An arginine, long, flexible and positively charged, stands partway along a helix lined with several more. That helix belongs to our target, a DUF465 domain-containing protein from Pseudomonadota, and the binder is a nanobody. All the structures and binding effects that follow are computed, and none has been measured.

Target sequence: MERRDERELREELVNLRAEHRKLDCEIVSLEDNPLADQLLVKRLKKKKLVLKDRITQIEDKLLPDIIA

Starting nanobody: EVQLLESGGGEVQPGGSLRLSCAASGFTISESPMSWYRQAPGKQREWVSTILVLGRTVYAESVKGRFTISRDNAKNTLYLQMSSLRAEDTAVYYCAKFSLSYGSSSRPSHTYWGQGTLVTVKP

Predicted complex (target, then binder):
């Protein structure tokens, strides 16, 4: 397995996890506001799902290192 | 400082159940992959189960359907619920935290280990 690719995937994973947390906090804040733009909330939830899918893909590639 | 403290081990009859706990400190348990491993006397340490950051769980084939990994983020605690226990499940069980190296190729990922808790399945 190429070590360079693994390092790049780890760095991407760290950044994606941070972005996912930030987006989750933003969505929760907006859902607590009855005046929030519901189309915006829906778009943010779609973005969060895309991030989750990419995180899962990277975790699958790194799983042997995680469980070694 | 990362610390992991396992508890809940003991003696149990075949077919029995036991729940292991791992109290974590020095980090937030939901921010890293967390795993259970086990080591029987005279054998290599064996991976049992992992819970990933967003909650996805994976299991070794030998325990699939019998063991369940979970966590309680409010208590910062990892669990392993074991059911249908067999003699071959006898081992010291370890809690483990997987830590990623940030921005350095000379410092690979690192795993932090607890001290272990003994599970004995009597014949």

Numbering is sequential along each chain and follows no antibody scheme. Each round mutates the baseline, the best nanobody so far.

## Round 1: position 102

Q: What does Y to K at position 102, in CDR3, do?

A: Predicted binding is weaker. An aromatic ring gives way to a positive charge, but neither version can be placed reliably on the target, so contacts cannot explain the loss.

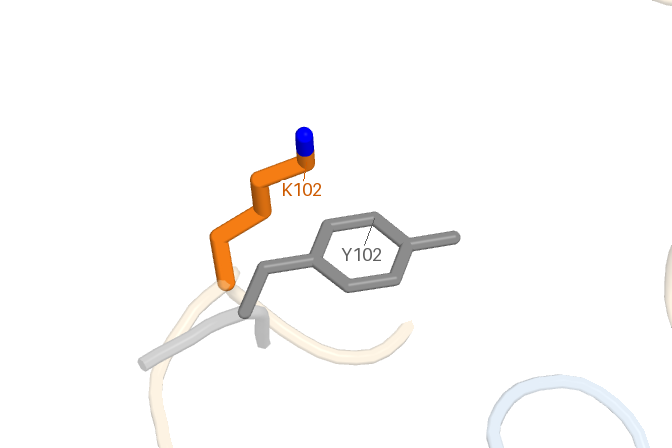
Y to K at position 102, with no target residue near enough to draw; close-ups show old side chains gray, new ones orange and target residues blue. In every panel, a dashed line is a polar contact in that particular model; a bond that most other predictions lack is treated as absent in the text.

## Round 2: position 56

Q: How about R to Y at position 56, in CDR2?

A: Predicted affinity falls. The binder gives up a positive charge, though with both poses uncertain we cannot name a partner for it.

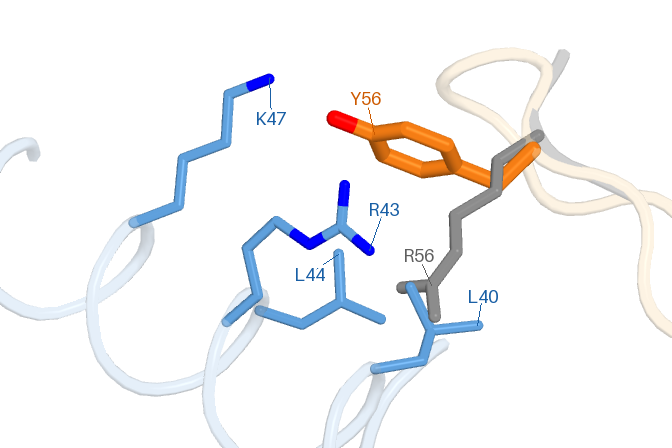
R to Y at position 56, with target L40, R43, L44 and K47.

## Round 3: positions 33 and 56

Q: Suppose R to Y at position 56 comes with P to Y at position 33, in CDR1?

A: Again, predicted binding is weaker. Replacing proline can loosen a loop, but there is no dependable pose in which to judge that.

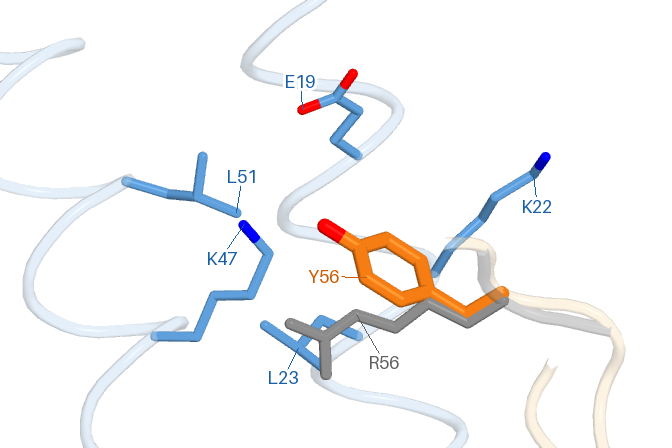
R to Y at position 56, with target E19, K22, L23, K47 and L51.

## Round 4: positions 53 and 109

Q: What follows from V to M at position 53, in CDR2, with S to G at position 109, in CDR3?

A: Predicted affinity is essentially unchanged. A longer side chain and a more flexible backbone leave the placement unresolved, and neither mutation is kept.

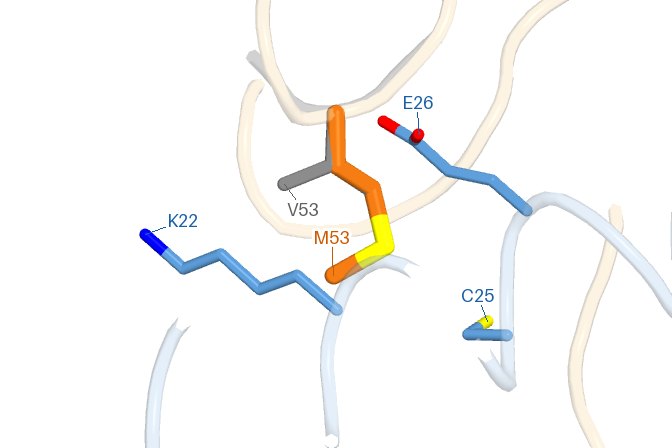
V to M at position 53, with target K22, C25 and E26.

## Round 5: positions 50 and 52

Q: And two CDR2 rings, T to F at position 50 and L to F at position 52?

A: They make predicted binding weaker. The added bulk may crowd the loop, but the poses are too uncertain to tell. The starting nanobody remains the baseline.

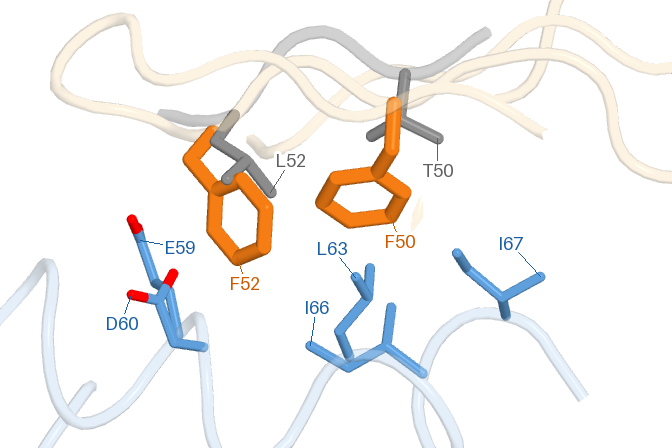
Phenylalanines introduced at positions 50 and 52, with target E59, D60, L63, I66 and I67.

## Round 6: positions 31 and 109

Q: What comes of E to D at position 31, in CDR1, with S to N at position 109?

A: Predicted affinity rises sharply, and both mutations enter the baseline. A well-defined pose appears, with binder D31 forming salt bridges to target R17 and R21, one helical turn apart. Binder N109 makes no lasting contact with the target.

Aspartate keeps glutamate's charge on a side chain one carbon shorter, which may hold it at a better distance from both arginines. That makes D31 the likelier cause, although the two mutations arrive together and we cannot divide the credit.

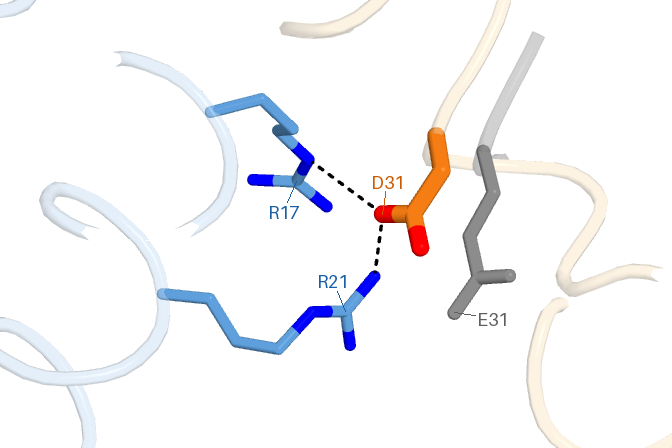
E to D at position 31, with target R17 and R21.

## Round 7: position 54

Q: Where does L to H at position 54, in CDR2, take us?

A: To much weaker predicted binding. The leucine nestles against target R17, H20, K52 and I55, and with histidine the pose is no longer reliable. Arginine and lysine have long hydrocarbon stems, so this patch probably suits a greasy side chain better than a polar ring.

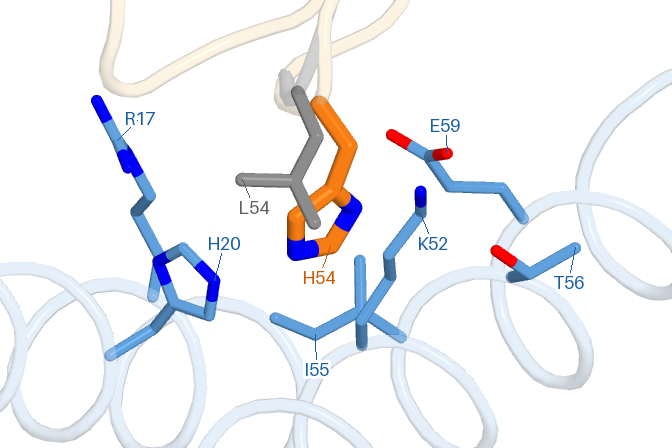
L to H at position 54, laid onto the baseline pose beside target R17, H20, K52 and I55.

## Round 8: position 102

Q: What would you expect from Y to D at position 102?

A: Predicted affinity falls steeply. The tyrosine lies against target R7 and R10, whereas aspartate finds no steady partner, and the backbone of binder S99 loses its hydrogen bond to target R10. These arginines seem to favor a broad ring to lean on, which a short acid cannot supply despite its complementary charge.

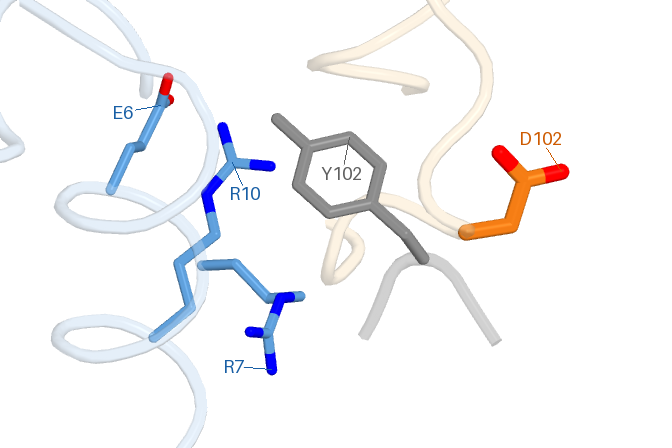
Y to D at position 102, with target E6, R7 and R10.

## Round 9: positions 33 and 52

Q: How do P to M at position 33 and L to N at position 52 fare?

A: Predicted binding is far weaker. In the baseline, the proline rests on target I66 and the leucine on target E59, while the variant has no settled pose. Lost loop stiffness, lost nonpolar surface or both could be responsible.

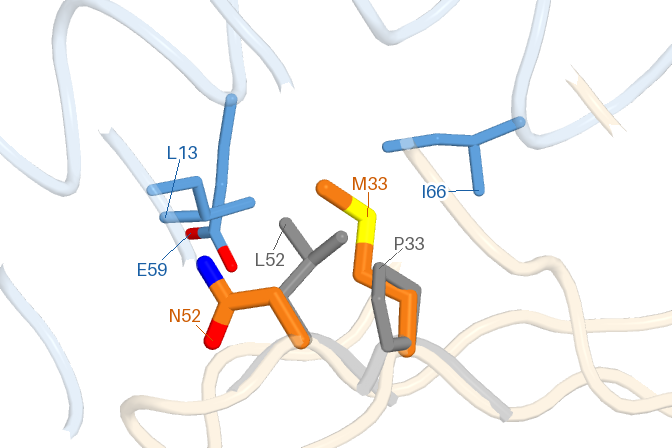
Binder M33 and N52 replacements on the baseline pose, with target L13, E59 and I66.

## Round 10: positions 54 and 102

Q: What if L to W at position 54 accompanies Y to D at position 102?

A: Predicted affinity falls a long way. The pose shifts, and tryptophan meets target E19, K22, L23 and E26 instead of the leucine's patch. Binder S30 loses its hydrogen bonds to target R17, binder D31 loses its salt bridge there, and binder D102 again lacks a partner. Tryptophan may be too large for the original site, but the aspartate is already very costly alone.

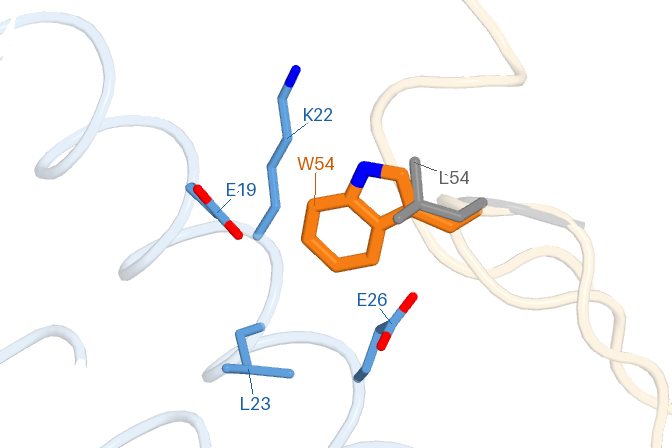
L to W at position 54 in the new pose, with target E19, K22, L23 and E26.

## Round 11: positions 53 and 56

Q: What happens with V to I at position 53 and R to K at position 56?

A: Predicted binding becomes much weaker. The baseline's V53 touches target R17 and hydrogen-bonds through its backbone to target E59, while its R56 forms a salt bridge with target D60. The variant sits differently, with isoleucine against target K22 and E26, its backbone bonded to E26, and lysine against target L40. Even conservative swaps alter shape and reach, though we cannot say which matters here.

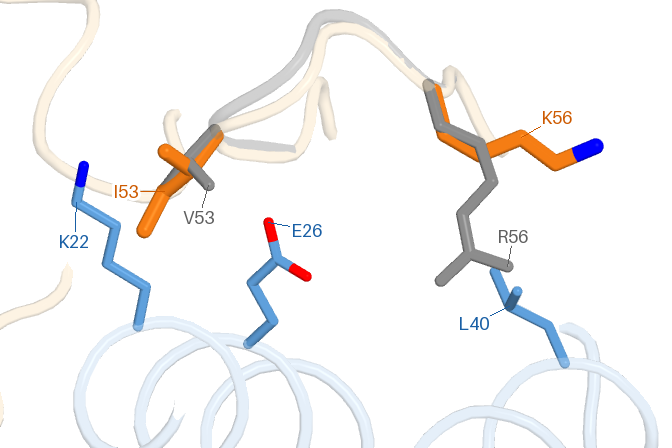
Binder I53 and K56 replacements in the new pose, with target K22, E26 and L40.

## Round 12: position 56

Q: What is the effect of R to A at position 56 alone?

A: A large fall in predicted affinity. Alanine cannot make the salt bridge to target D60, and the pose becomes uncertain. Because nothing else changes, we can infer that this arginine helps anchor the binder.

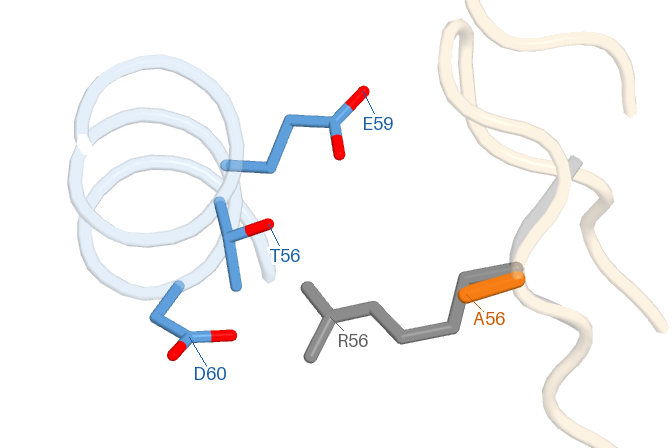
R to A at position 56 on the baseline pose, with target T56, E59 and D60.

## Round 13: positions 31 and 98

Q: How about D to E at position 31 with F to M at position 98, in CDR3?

A: Predicted binding is far weaker. The aspartate bridges target R17 and R21, and the phenylalanine sits against target R10, D65 and I66. Without them no clear pose emerges. This fits a preference for the shorter acid, but losing the ring could also explain it.

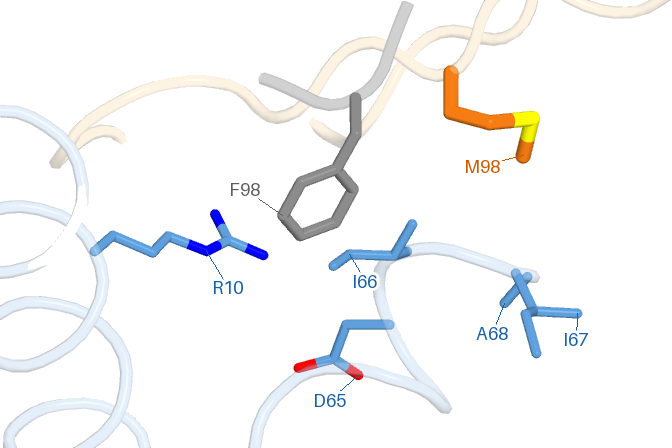
F to M at position 98, with target R10, D65, I66, I67 and A68.

## Round 14: position 31

Q: And D to Y at position 31, by itself?

A: Predicted affinity falls heavily. Neutral, bulky tyrosine cannot form salt bridges with target R17 and R21, and the binder loses its defined placement. Compare round 8, where tyrosine outdoes aspartate beside two other arginines: local geometry evidently matters along with charge.

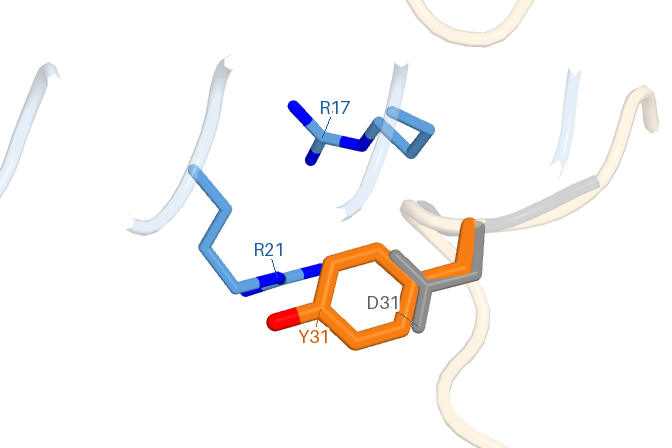
D to Y at position 31 on the baseline pose, with target R17 and R21.

## Round 15: positions 98 and 102

Q: What do F to W at position 98 and Y to H at position 102 bring?

A: Weaker predicted binding. Tryptophan stays against target R10 and I66 and adds hydrogen bonds to the backbone and side chain of target D65. Histidine, however, only grazes target R10, where tyrosine covers both R7 and R10, and binder L100 loses touch with target L13. The lost packing plausibly outweighs the new bonds, though neither mutation is tested alone.

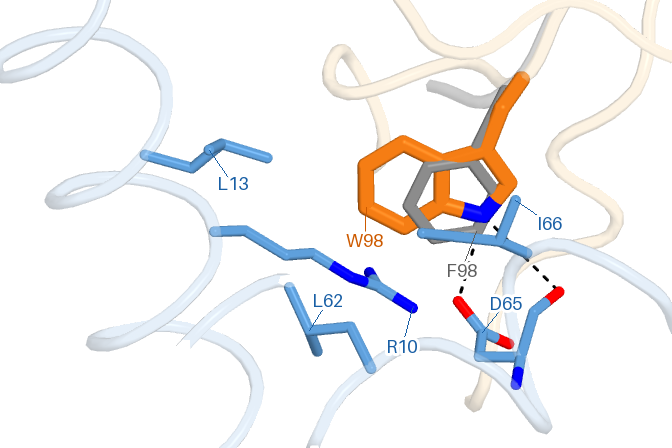
F to W at position 98, with target R10, L13, L62, D65 and I66.

## Round 16: positions 52 and 54

Q: Suppose we pair L to N at position 52 with L to M at position 54?

A: Predicted affinity falls markedly. The first leucine contacts target E59 and the second target R17, H20, K52 and I55, whereas the variant cannot be placed with confidence. Asparagine at position 52 also features in round 9, which casts suspicion on it without clearing the methionine.

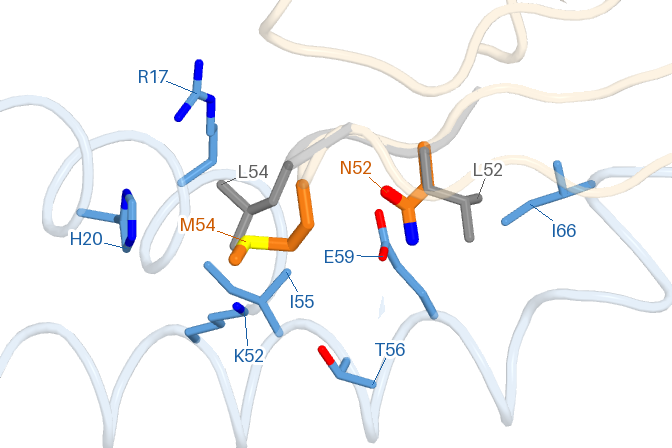
Binder N52 and M54 replacements on the baseline pose, with target R17, H20, K52, I55 and E59.

## Round 17: positions 53 and 56

Q: What results from V to M at position 53 with R to I at position 56?

A: Predicted binding is much weaker. Isoleucine has no charge to offer target D60, and no trustworthy pose remains to show whether methionine keeps the valine's contacts with target R17 and E59. Given round 12, losing the arginine may be explanation enough.

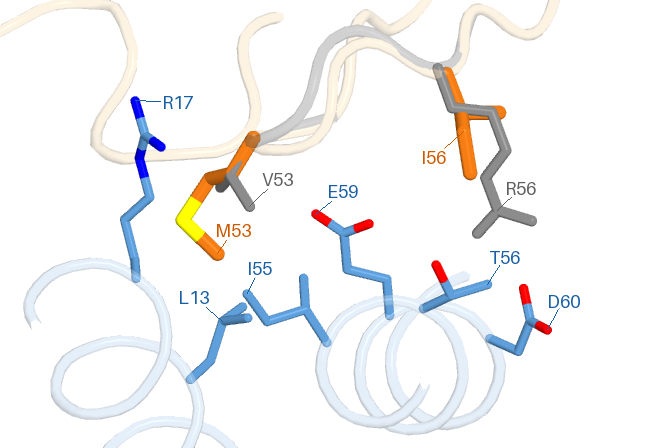
Binder M53 and I56 replacements on the baseline pose, with target L13, R17, E59 and D60.

## Round 18: position 53

Q: How does V to L at position 53 fare?

A: Predicted binding is stronger, and the mutation joins the baseline. Leucine keeps the contact with target R17 and the backbone hydrogen bond to target E59, and it also reaches target L13. Nearby, binder R56 gains a salt bridge to target E59.

Leucine is longer than valine and branches farther from the backbone, which probably lets it fill more of this space. Isoleucine and methionine appear here only alongside other mutations, so their own merits remain open.

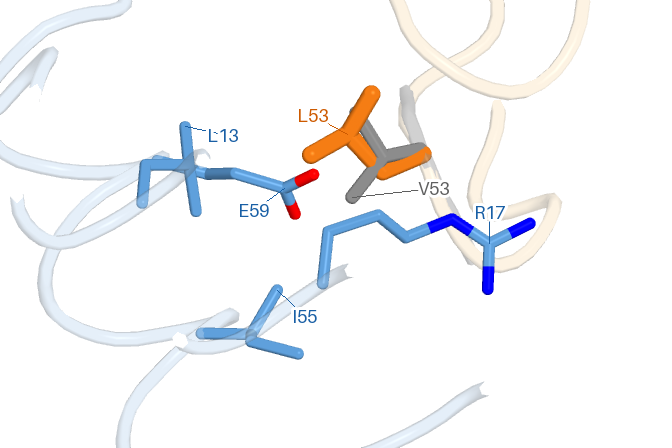
V to L at position 53, with target L13, R17, I55 and E59.

## Round 19: positions 56 and 110

Q: What about R to T at position 56 with H to Q at position 110, in CDR3?

A: Predicted affinity falls sharply. The arginine now pairs with target E59 and D60, and the histidine hydrogen-bonds to target R10. Replacing both leaves the pose in doubt. The lost salt bridges probably account for much of this, while the histidine's share is unknown.

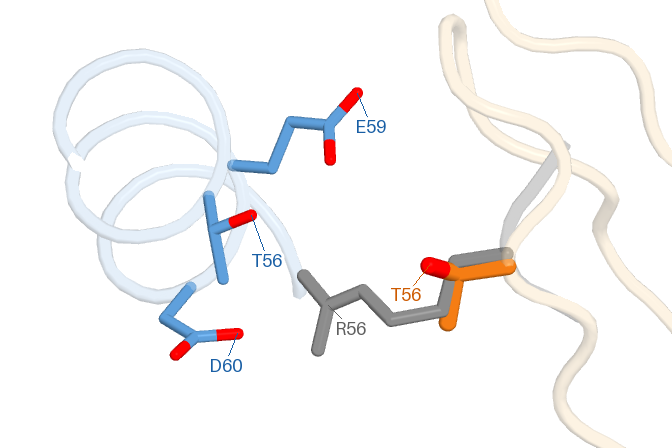
R to T at position 56 on the baseline pose, with target T56, E59 and D60.

## What this target wants

The best design comes from round 18 and carries E to D at position 31, V to L at position 53 and S to N at position 109. Its predicted binding is far stronger than the starting nanobody's, and its interface is modelled with confidence.

Final nanobody: EVQLLESGGGEVQPGGSLRLSCAASGFTISDSPMSWYRQAPGKQREWVSTILLLGRTVYAESVKGRFTISRDNAKNTLYLQMSSLRAEDTAVYYCAKFSLSYGSSSRPNHTYWGQGTLVTVKP

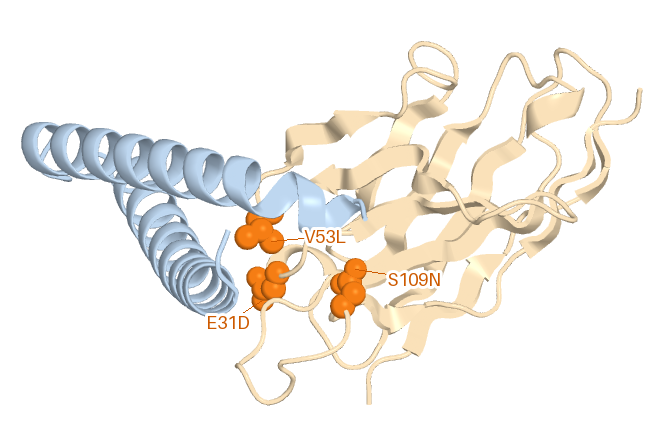
The whole final complex, target pale blue and binder pale orange, with side chains that differ from the start as orange spheres.

The predictions favor two charged anchors on the binder. One is a short acid at position 31 facing target R17 and R21, supported by hydrogen bonds from binder S30. The other is an arginine at position 56 facing target E59 and D60. They also favor leucines at binder positions 52, 53 and 54, which together cover target L13, R17, H20, K52, I55 and E59.

In CDR3, the preferred combination keeps phenylalanine at position 98 and tyrosine at position 102, with binder L100 against target L13 and V14 and binder H110 bonded to target R10. Binder P33, together with the untested framework residues Y37 and W47, holds the target's last three residues.

The predictions argue against removing either anchor, putting polar side chains into the leucine run, or adding an acid merely because arginines are near. Extra hydrogen bonds may not repay lost packing, and even swaps between similar residues need checking for length and shape.